# Side-chain choices in a minibinder against a chalcone isomerase domain

The target is a chalcone isomerase domain-containing protein from Gammaproteobacteria.

Target sequence: MYKWFCLCFLLISSTVLASPIRDLSKVGTGEMSYLFWTIYEAEYYSGQHAITGEPDKNRQALKIEYLKSIESKALIQATIEQWQHLNYDANDIEQWAASLENLWPNVEPGNTLTLLLEEDGRSEFYFNNELIGTIRSESFGTAFLSIWLSEKTSEPELRRQLLGLNR

Starting binder: STLAKGIEKLKKLIAQKFPSPEEKQSAILALLEDMREKNNETDEERREMVERFADAATEALKSGKMTISQLEFLLSILN

The predicted pose of the binder on its target:
């Protein structure tokens, strides 16, 4: 009768988890800062669409890497305020925010949250490359991306960086 | 630290009810000036940080580059 416990050892795997956006092209990168603190780094990705094709049926992604610890409720409140700044309807904002309340985790430095907007209009959220939820409302994904990409964004320099506009 | 105490005072002030947004901003600006004027930090690097924070936050609020809500967010993520 053996009394030796089985040694549970970490198998070092050479498998690399595929990024959910590895087949998209990086359009631009930028940083979000308040005063002296960089809050996050962001990268905007787009799929290639036919140059002569329909306007933007493209897959799009925004990957955010956080440099601070932030509670999910603070992330959601900041998102609500950006939608309010862009003059979205209050009922839409309420519904969109409710979708995030059970989805978004707290974040720590080095964590990533990625939105992937699919061609069918659904939004997928990834936390550290792991799918954490899907929002099927077609209006959500466009409204969320508009926080960074609208001409009325509160952060016009970050918008230019994410869009690759160097002027 | 002097900066941490100032941040906690700012958080408490922003959480208070004010008769108007203008009165809230005036109170915040007054507290930022008080932080700068009553900076008793003995370490030079820490003293400079208090001054830079107070000056930068004041300028950002006055110019509209940062809203009170954005300042509140920043303060909530600074430990």
């Amino acid at each position: 009768m053996y009394k030796w416990f089985c040694l549970c050892f970490l198998l070092i795997s050479s498998t690399v988890l595929a990024s959910p956006i590895r087949d998209l092209s990086k359009v631009g990168t930028g940083e979000m800062s308040y005063l002296f603190w960089t809050i996050y780094e962001a990268e905007y990705y787009s799929g290639q669409h036919a140059i002569t094709g329909e306007p933007d049926k493209n897959r799009q992604a925004l990957k955010i890497e956080y440099l601070k610890s932030i509670e999910s409720k603070a992330l959601i409140q900041a998102t609500i305020e950006q939608w309010q700044h862009l003059n979205y309807d209050a009922n839409d904002i309420e519904q969109w925010a409710a979708s995030l309340e059970n989805l978004w985790p707290n974040v720590e430095p080095g964590n990533t949250l990625t939105l992937l907007l699919e061609e069918d209009g659904r939004s997928e959220f990834y936390f550290n490359n792991e799918l954490i939820g899907t929002i099927r409302s077609e209006s959500f994904g466009t409204a969320f991306l508009s926080i960074w990409l609208s001409e009325k964004t509160s952060e016009p320099e970050l918008r230019r960086q994410l869009l690759g506009l160097n002027r | 630290s002097t900066l941490a105490k100032g941040i906690e005072k700012l958080k408490k002030l922003i959480a208070q009810k004010f008769p108007s947004p203008e009165e809230k901003q005036s109170a915040i600006l007054a507290l930022l000036e008080d932080m700068r004027e009553k900076n008793n930090e003995t370490d030079e690097e820490r003293r400079e940080m208090v001054e830079r924070f107070a000056d930068a936050a004041t300028e950002a609020l006055k110019s509209g580059k940062m809203t009170i809500s954005q300042l509140e967010f920043l303060l909530s993520i600074l430990n």

All structures and outcomes here are computed predictions, and none has been tested at the bench.

## Helix 4 and its neighbors

Round 1 puts isoleucine in place of the binder's Phe73, lysine in place of Leu74 and alanine in place of Ile77. The combination is predicted to be strongly deleterious. Originally, Phe73 rests against target Tyr34, Ile70, Ala74 and Ala78, Leu74 against target Tyr34, Leu35 and Trp37, and Ile77 against target Ile39, Lys68 and Ile70. The variant cannot be placed reliably, plausibly because it shrinks two hydrophobic side chains and brings a charge to a greasy surface.

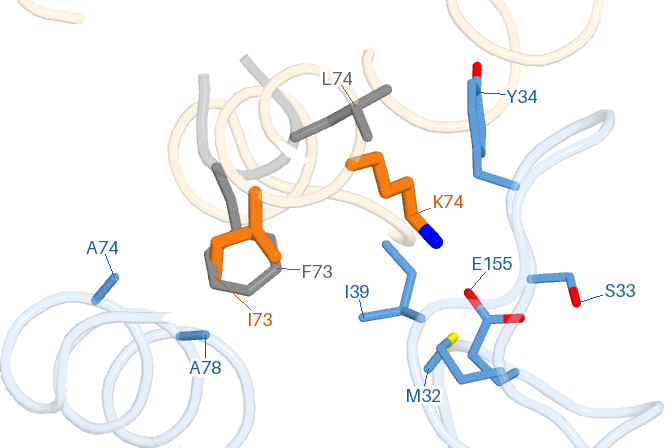
Lysine in place of Leu74 and isoleucine in place of Phe73, with old side chains gray, new ones orange and target residues, including Tyr34 and Ile39, blue. These views use one predicted model apiece and draw its polar contacts as dashes; the text follows the consensus of the predictions, so the two can differ.

Round 2 tries proline in place of Lys17, leucine in place of Met66 and valine in place of Ile77. Predicted affinity is higher, and this becomes the current lead. In the loop before helix 4, Leu66 keeps methionine's contact with target Leu35 and adds Tyr34. Val77 still meets target Lys68 and Ile70 but gives up Ile39, which binder Phe73 now reaches. Binder Ser69 gains a hydrogen bond to target Glu81, while position 17 stays off the interface. A closer hydrophobic fit may explain the gain, though no single substitution can claim it.

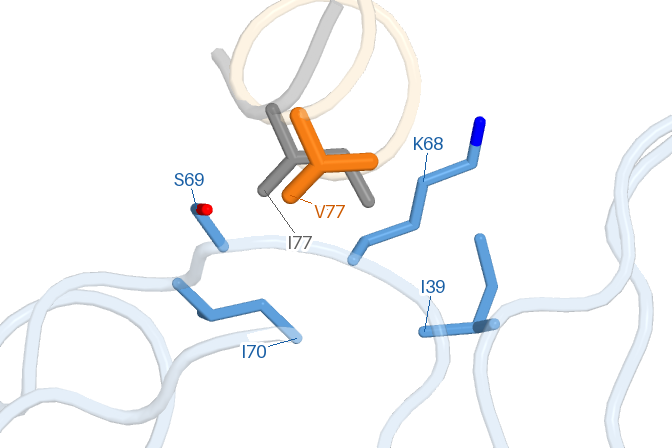
Valine in place of Ile77, beside target Ile39, Lys68 and Ile70.

Round 3 combines valine in place of Ala56, tryptophan in place of Phe73 and isoleucine in place of Leu74. By the model, this is much less likely to bind than the current lead. Ala56 had lain against target Phe36, and the other two shared target Tyr34. With no dependable new pose, one can only suspect that a larger ring and two beta-branched side chains fit poorly, hydrophobic though they are.

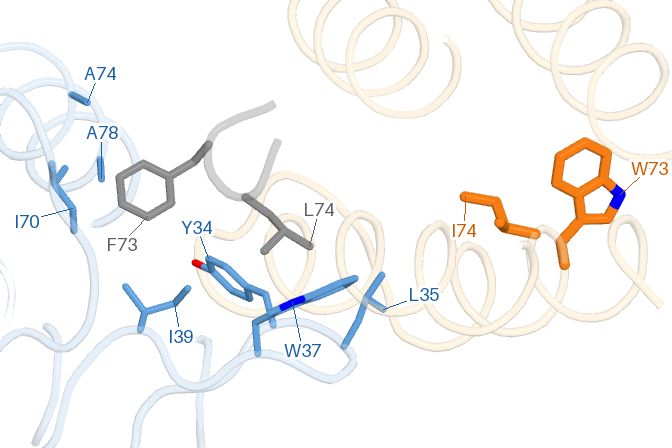
Tryptophan in place of Phe73 and isoleucine in place of Leu74, overlaid on the earlier pose near target Tyr34, Leu35 and Trp37.

Round 4 has glycine in place of Ala56, aspartate in place of Ser69 and, again, tryptophan in place of Phe73. It is computed to be highly unfavorable. Trp73 hydrogen-bonds to the backbone of target Ala74 and still touches Ala78, but loses phenylalanine's packing against target Tyr34, Ile39 and Ile70. Gly56 lets go of target Phe36, and Asp69 only grazes the like-charged target Glu81. Binder Leu66 and Leu74 also lose target Leu35, and binder Gln70 loses target Tyr34. The new hydrogen bond looks like a poor trade for so much packing.

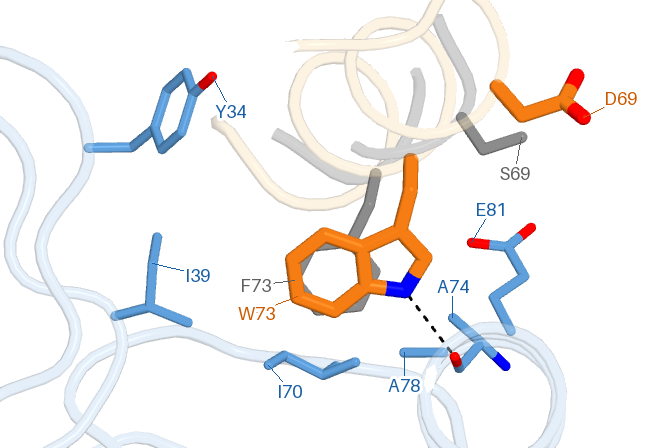
Tryptophan in place of Phe73 and aspartate in place of Ser69, with target Ala74, Ala78 and Glu81.

## Helix 3 and the target's Leu35, Phe36 and Trp37

Round 5 introduces lysine in place of Arg52, tyrosine in place of Phe53 and arginine in place of Ala56. Predicted affinity is far lower. Tyr53 keeps target Leu35 and Trp37 and adds Phe36, which binder Arg56 also touches. However, Lys52 loses arginine's contact with that ring, and binder Ser69 loses its hydrogen bond. Arginine's flat end may suit an aromatic neighbor better than lysine's amine does, but the contacts do not fully explain so large a drop.

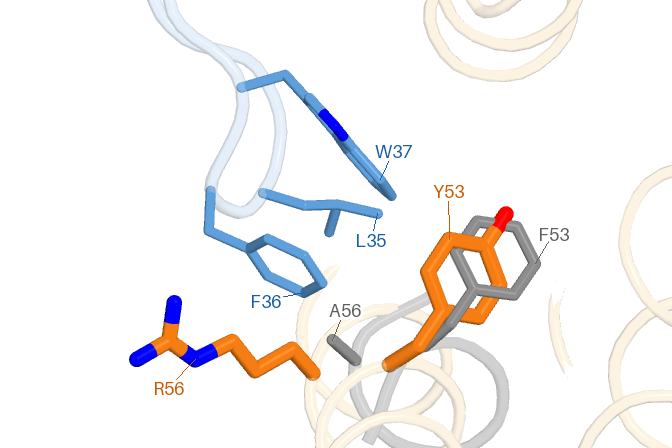
Tyrosine in place of Phe53 and arginine in place of Ala56, with target Leu35, Phe36 and Trp37.

Round 6 uses arginine in place of Met49, phenylalanine in place of Ala56 and leucine in place of Ala60. Together they are predicted to be severely deleterious. In the current lead, Ala56 sits against target Phe36, while Met49 and Ala60 just brush target Phe36 and Leu35, respectively. No credible complex emerges for the variant, perhaps because the combined bulk holds helix 3 away from this target loop.

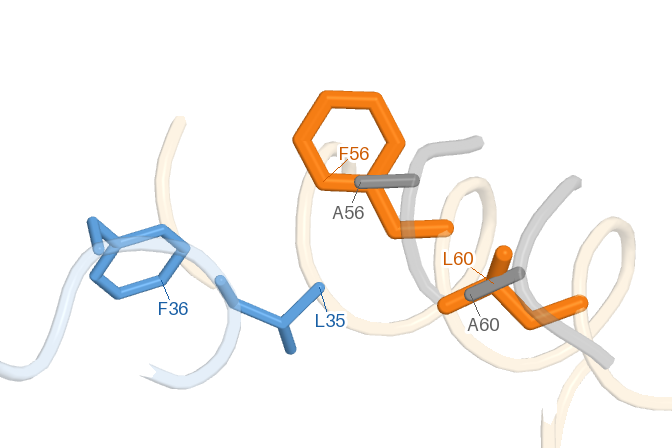
Phenylalanine in place of Ala56 and leucine in place of Ala60, near target Leu35 and Phe36.

In round 7, glycine in place of Arg52, leucine in place of Phe53 and leucine in place of Val77 make binding much less likely, by the model. Glycine removes the side chain that covered target Phe36 and may loosen the helix. Leu53 lacks the ring that met target Leu35 and Trp37, and Leu77 alters the shape offered to target Lys68 and Ile70. The new pose is too uncertain to show which matters most.

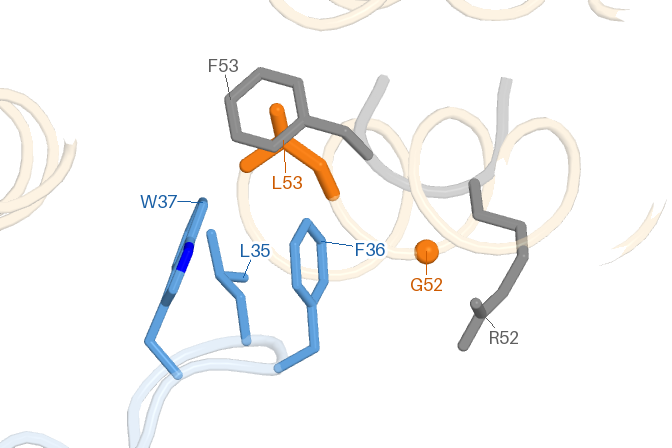
Leucine in place of Phe53 and glycine in place of Arg52, with target Leu35, Phe36 and Trp37.

Round 8 repeats glycine in place of Arg52, now with lysine in place of Phe53 and tyrosine in place of Gln70. The result is computed to be very unfavorable. Gly52 leaves target Phe36, and Lys53 trades packing against target Leu35 and Trp37 for a Leu35 backbone hydrogen bond and contact with Phe36. Tyr70 retains target Tyr34. The binder shifts, bringing its Leu3, Ile7 and Leu10 onto target Phe36, while its Ala56, Leu66 and Ser69 lose target Phe36, Tyr34 and Glu81, respectively. The new contacts apparently cannot make up for the old.

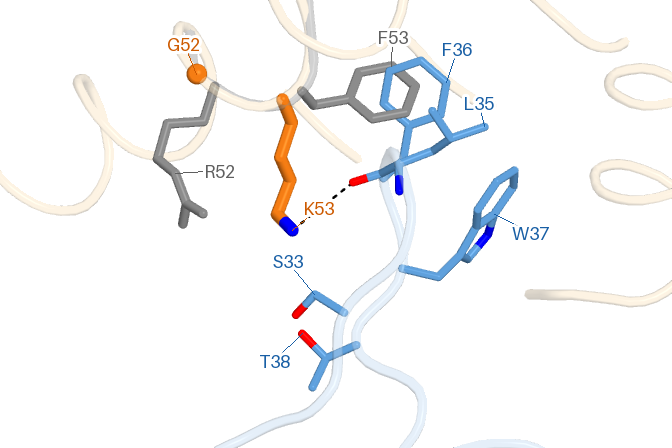
Lysine in place of Phe53 and glycine in place of Arg52 near target Leu35, Phe36 and Trp37, with the old binder overlaid on the new pose.

Round 9 brings phenylalanine in place of Leu3, leucine in place of Met49 and glutamate in place of Ala56. This set is predicted to be beneficial and is carried forward as the current lead. Phe3 reaches from helix 1 to target Trp37, where leucine made no lasting contact. Leu49 engages target Phe36 and Trp37, whereas methionine only skimmed Phe36. Glu56 keeps target Phe36, presumably through its methylene groups. Better coverage of the two target rings probably outweighs the loss of binder Ser69's hydrogen bond.

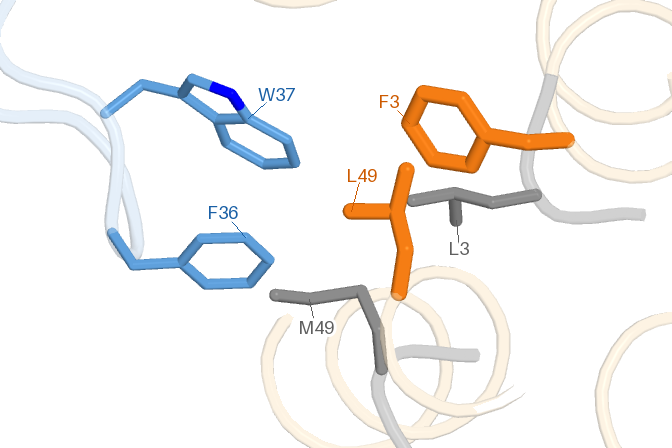
Leucine in place of Met49 and phenylalanine in place of Leu3, beside target Phe36 and Trp37.

## The region near target Glu81

Round 10 tests glutamate in place of Lys5, glycine in place of Ser69 and asparagine in place of Glu72. The effect is predicted to be neutral, so the current lead stays. Positions 5 and 72 have no persistent target partner before or after, and position 69 only grazes target Glu81 either way.

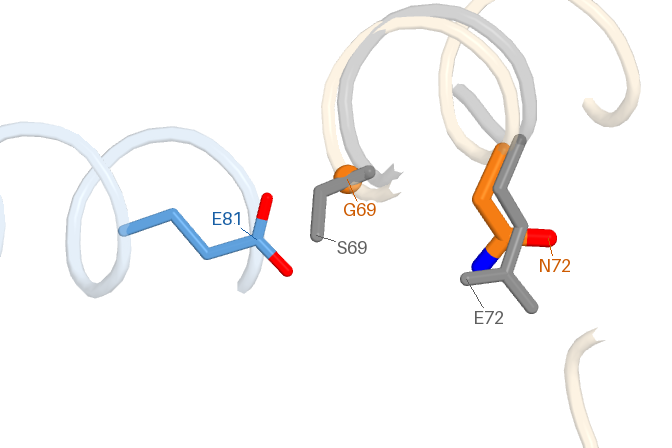
Glycine in place of Ser69 and asparagine in place of Glu72, with target Glu81.

Round 11 joins glycine in place of Ser69 with valine in place of Ile7 and arginine in place of Lys11. Predicted affinity is about the same, and none is kept. Both helix 1 positions remain off the target, and Gly69 again only skims target Glu81, suggesting that the serine hydroxyl now contributes little.

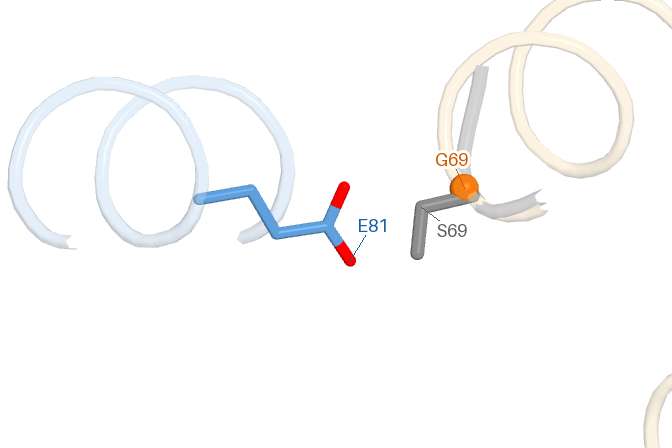
Glycine in place of Ser69, near target Glu81.

## Around the target's Tyr34 to Trp37 segment

Round 12 puts proline in place of Phe73, isoleucine in place of Leu74 and asparagine in place of Val77. The model makes this variant far less likely to bind, and finds no trustworthy pose. Proline removes the ring spanning target Tyr34, Ile39, Ile70, Ala74 and Ala78, and probably distorts helix 4. Ile74 reshapes the side chain that met target Leu35 and Trp37, and Asn77 offers a polar amide where valine met target Ile70.

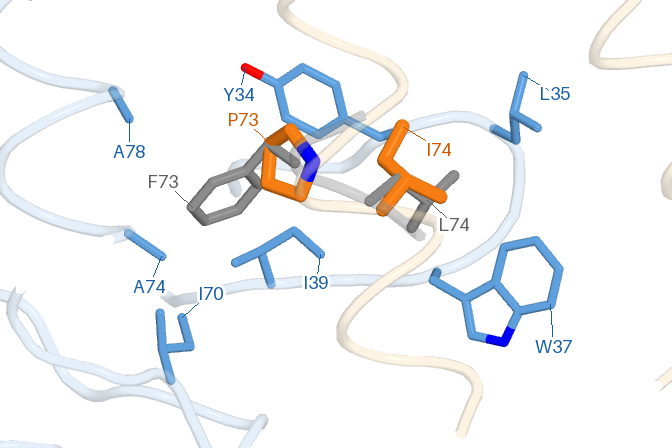
Proline in place of Phe73 and isoleucine in place of Leu74, overlaid on the earlier pose near target Tyr34, Ile39 and Ile70.

Round 13 takes arginine in place of Phe3, leucine in place of Arg52 and glutamate in place of Ala57. These are computed to be strongly unfavorable. The first two replace partners of target Trp37 and Phe36, and the third adds a carboxylate where alanine lightly touched target Leu35. Burying new charges could be costly, but the variant has no reliable pose to confirm it.

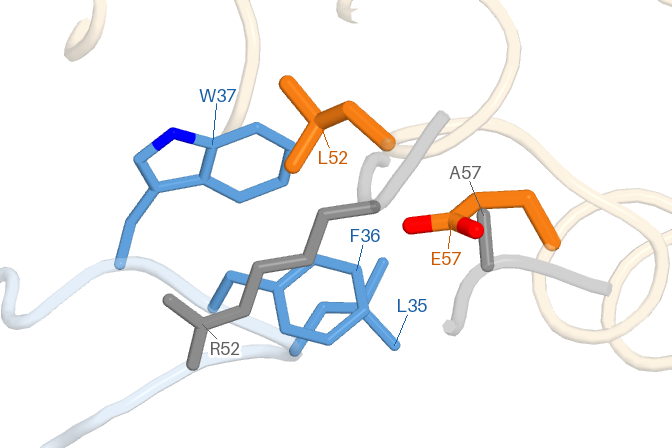
Leucine in place of Arg52 and glutamate in place of Ala57, with target Leu35, Phe36 and Trp37.

In round 14, alanine in place of Glu33, arginine in place of Lys62 and phenylalanine in place of Leu66 are predicted to be neutral, leaving the current lead unchanged. Binder positions 33 and 62 stay clear of the target. Phe66 meets target Tyr34 and Leu35 just as leucine does, so this loop seems to accept either shape.

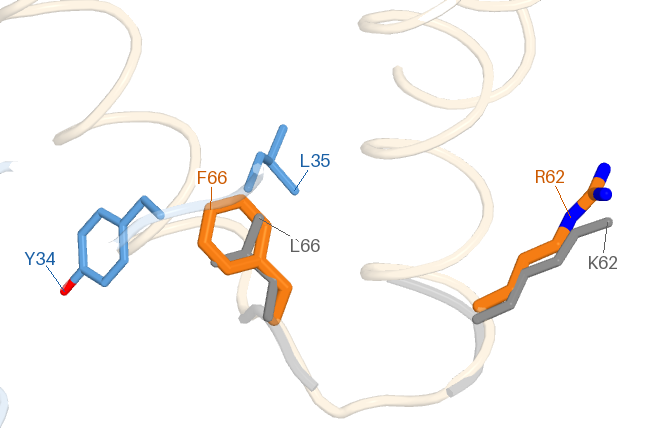
Phenylalanine in place of Leu66 and arginine in place of Lys62, with target Tyr34 and Leu35.

Round 15 tries aspartate in place of Asn40, alanine in place of Glu56 and methionine in place of Leu66. Predicted affinity is lower. Position 40 contacts the target in neither form. Ala56 still touches target Phe36, but binder Leu49 loses that ring, and Met66 keeps target Leu35 without Tyr34. This suggests that Glu56, Leu66 or both improve on the starting residues, though their effects are not separated.

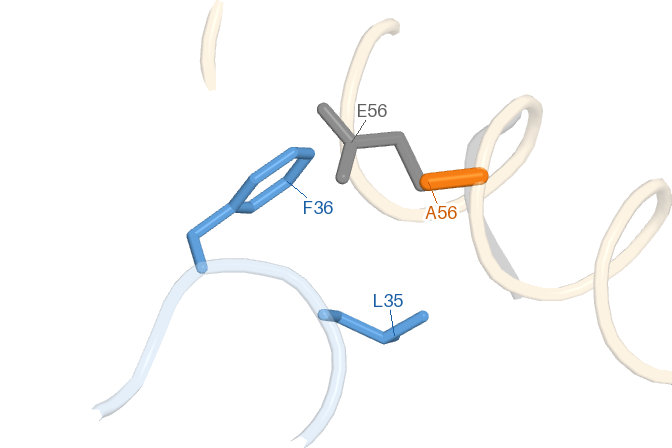
Alanine in place of Glu56, beside target Leu35 and Phe36.

## The whole interface

The best design by prediction comes from round 9 and also carries the round 2 substitutions, giving it Phe3, Pro17, Leu49, Glu56, Leu66 and Val77.

Its sequence: STFAKGIEKLKKLIAQPFPSPEEKQSAILALLEDMREKNNETDEERRELVERFADEATEALKSGKLTISQLEFLLSVLN

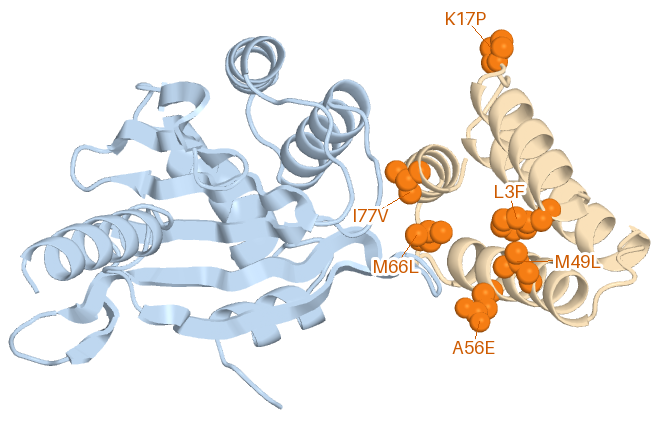
The final complex, with the target pale blue, the binder pale orange and side chains that differ from the start as orange spheres.

The predictions favor a binder that wraps the target's Tyr34, Leu35, Phe36 and Trp37 in well-fitted, mostly nonpolar side chains. Binder Phe53 and Leu74 bridge target Leu35 and Trp37, and binder Phe3, Leu49 and Leu78 further enclose that tryptophan. Target Phe36 takes binder Leu49 along with the long, charged Arg52 and Glu56. Target Tyr34 is served by binder Gln70 and by leucine or phenylalanine at 66. For the patch around target Ile70, the favored pair is phenylalanine at 73 and a compact hydrophobic residue such as valine at 77. The hydrogen bond to target Glu81 appears dispensable.

The predictions disfavor every tested combination that replaces binder Arg52, Phe53, Phe73 or Leu74, even conservatively, although none was changed alone. They also argue for caution with glycine or proline at the main helical contacts, and with added charge or bulk at binder positions 57 and 60, next to target Leu35.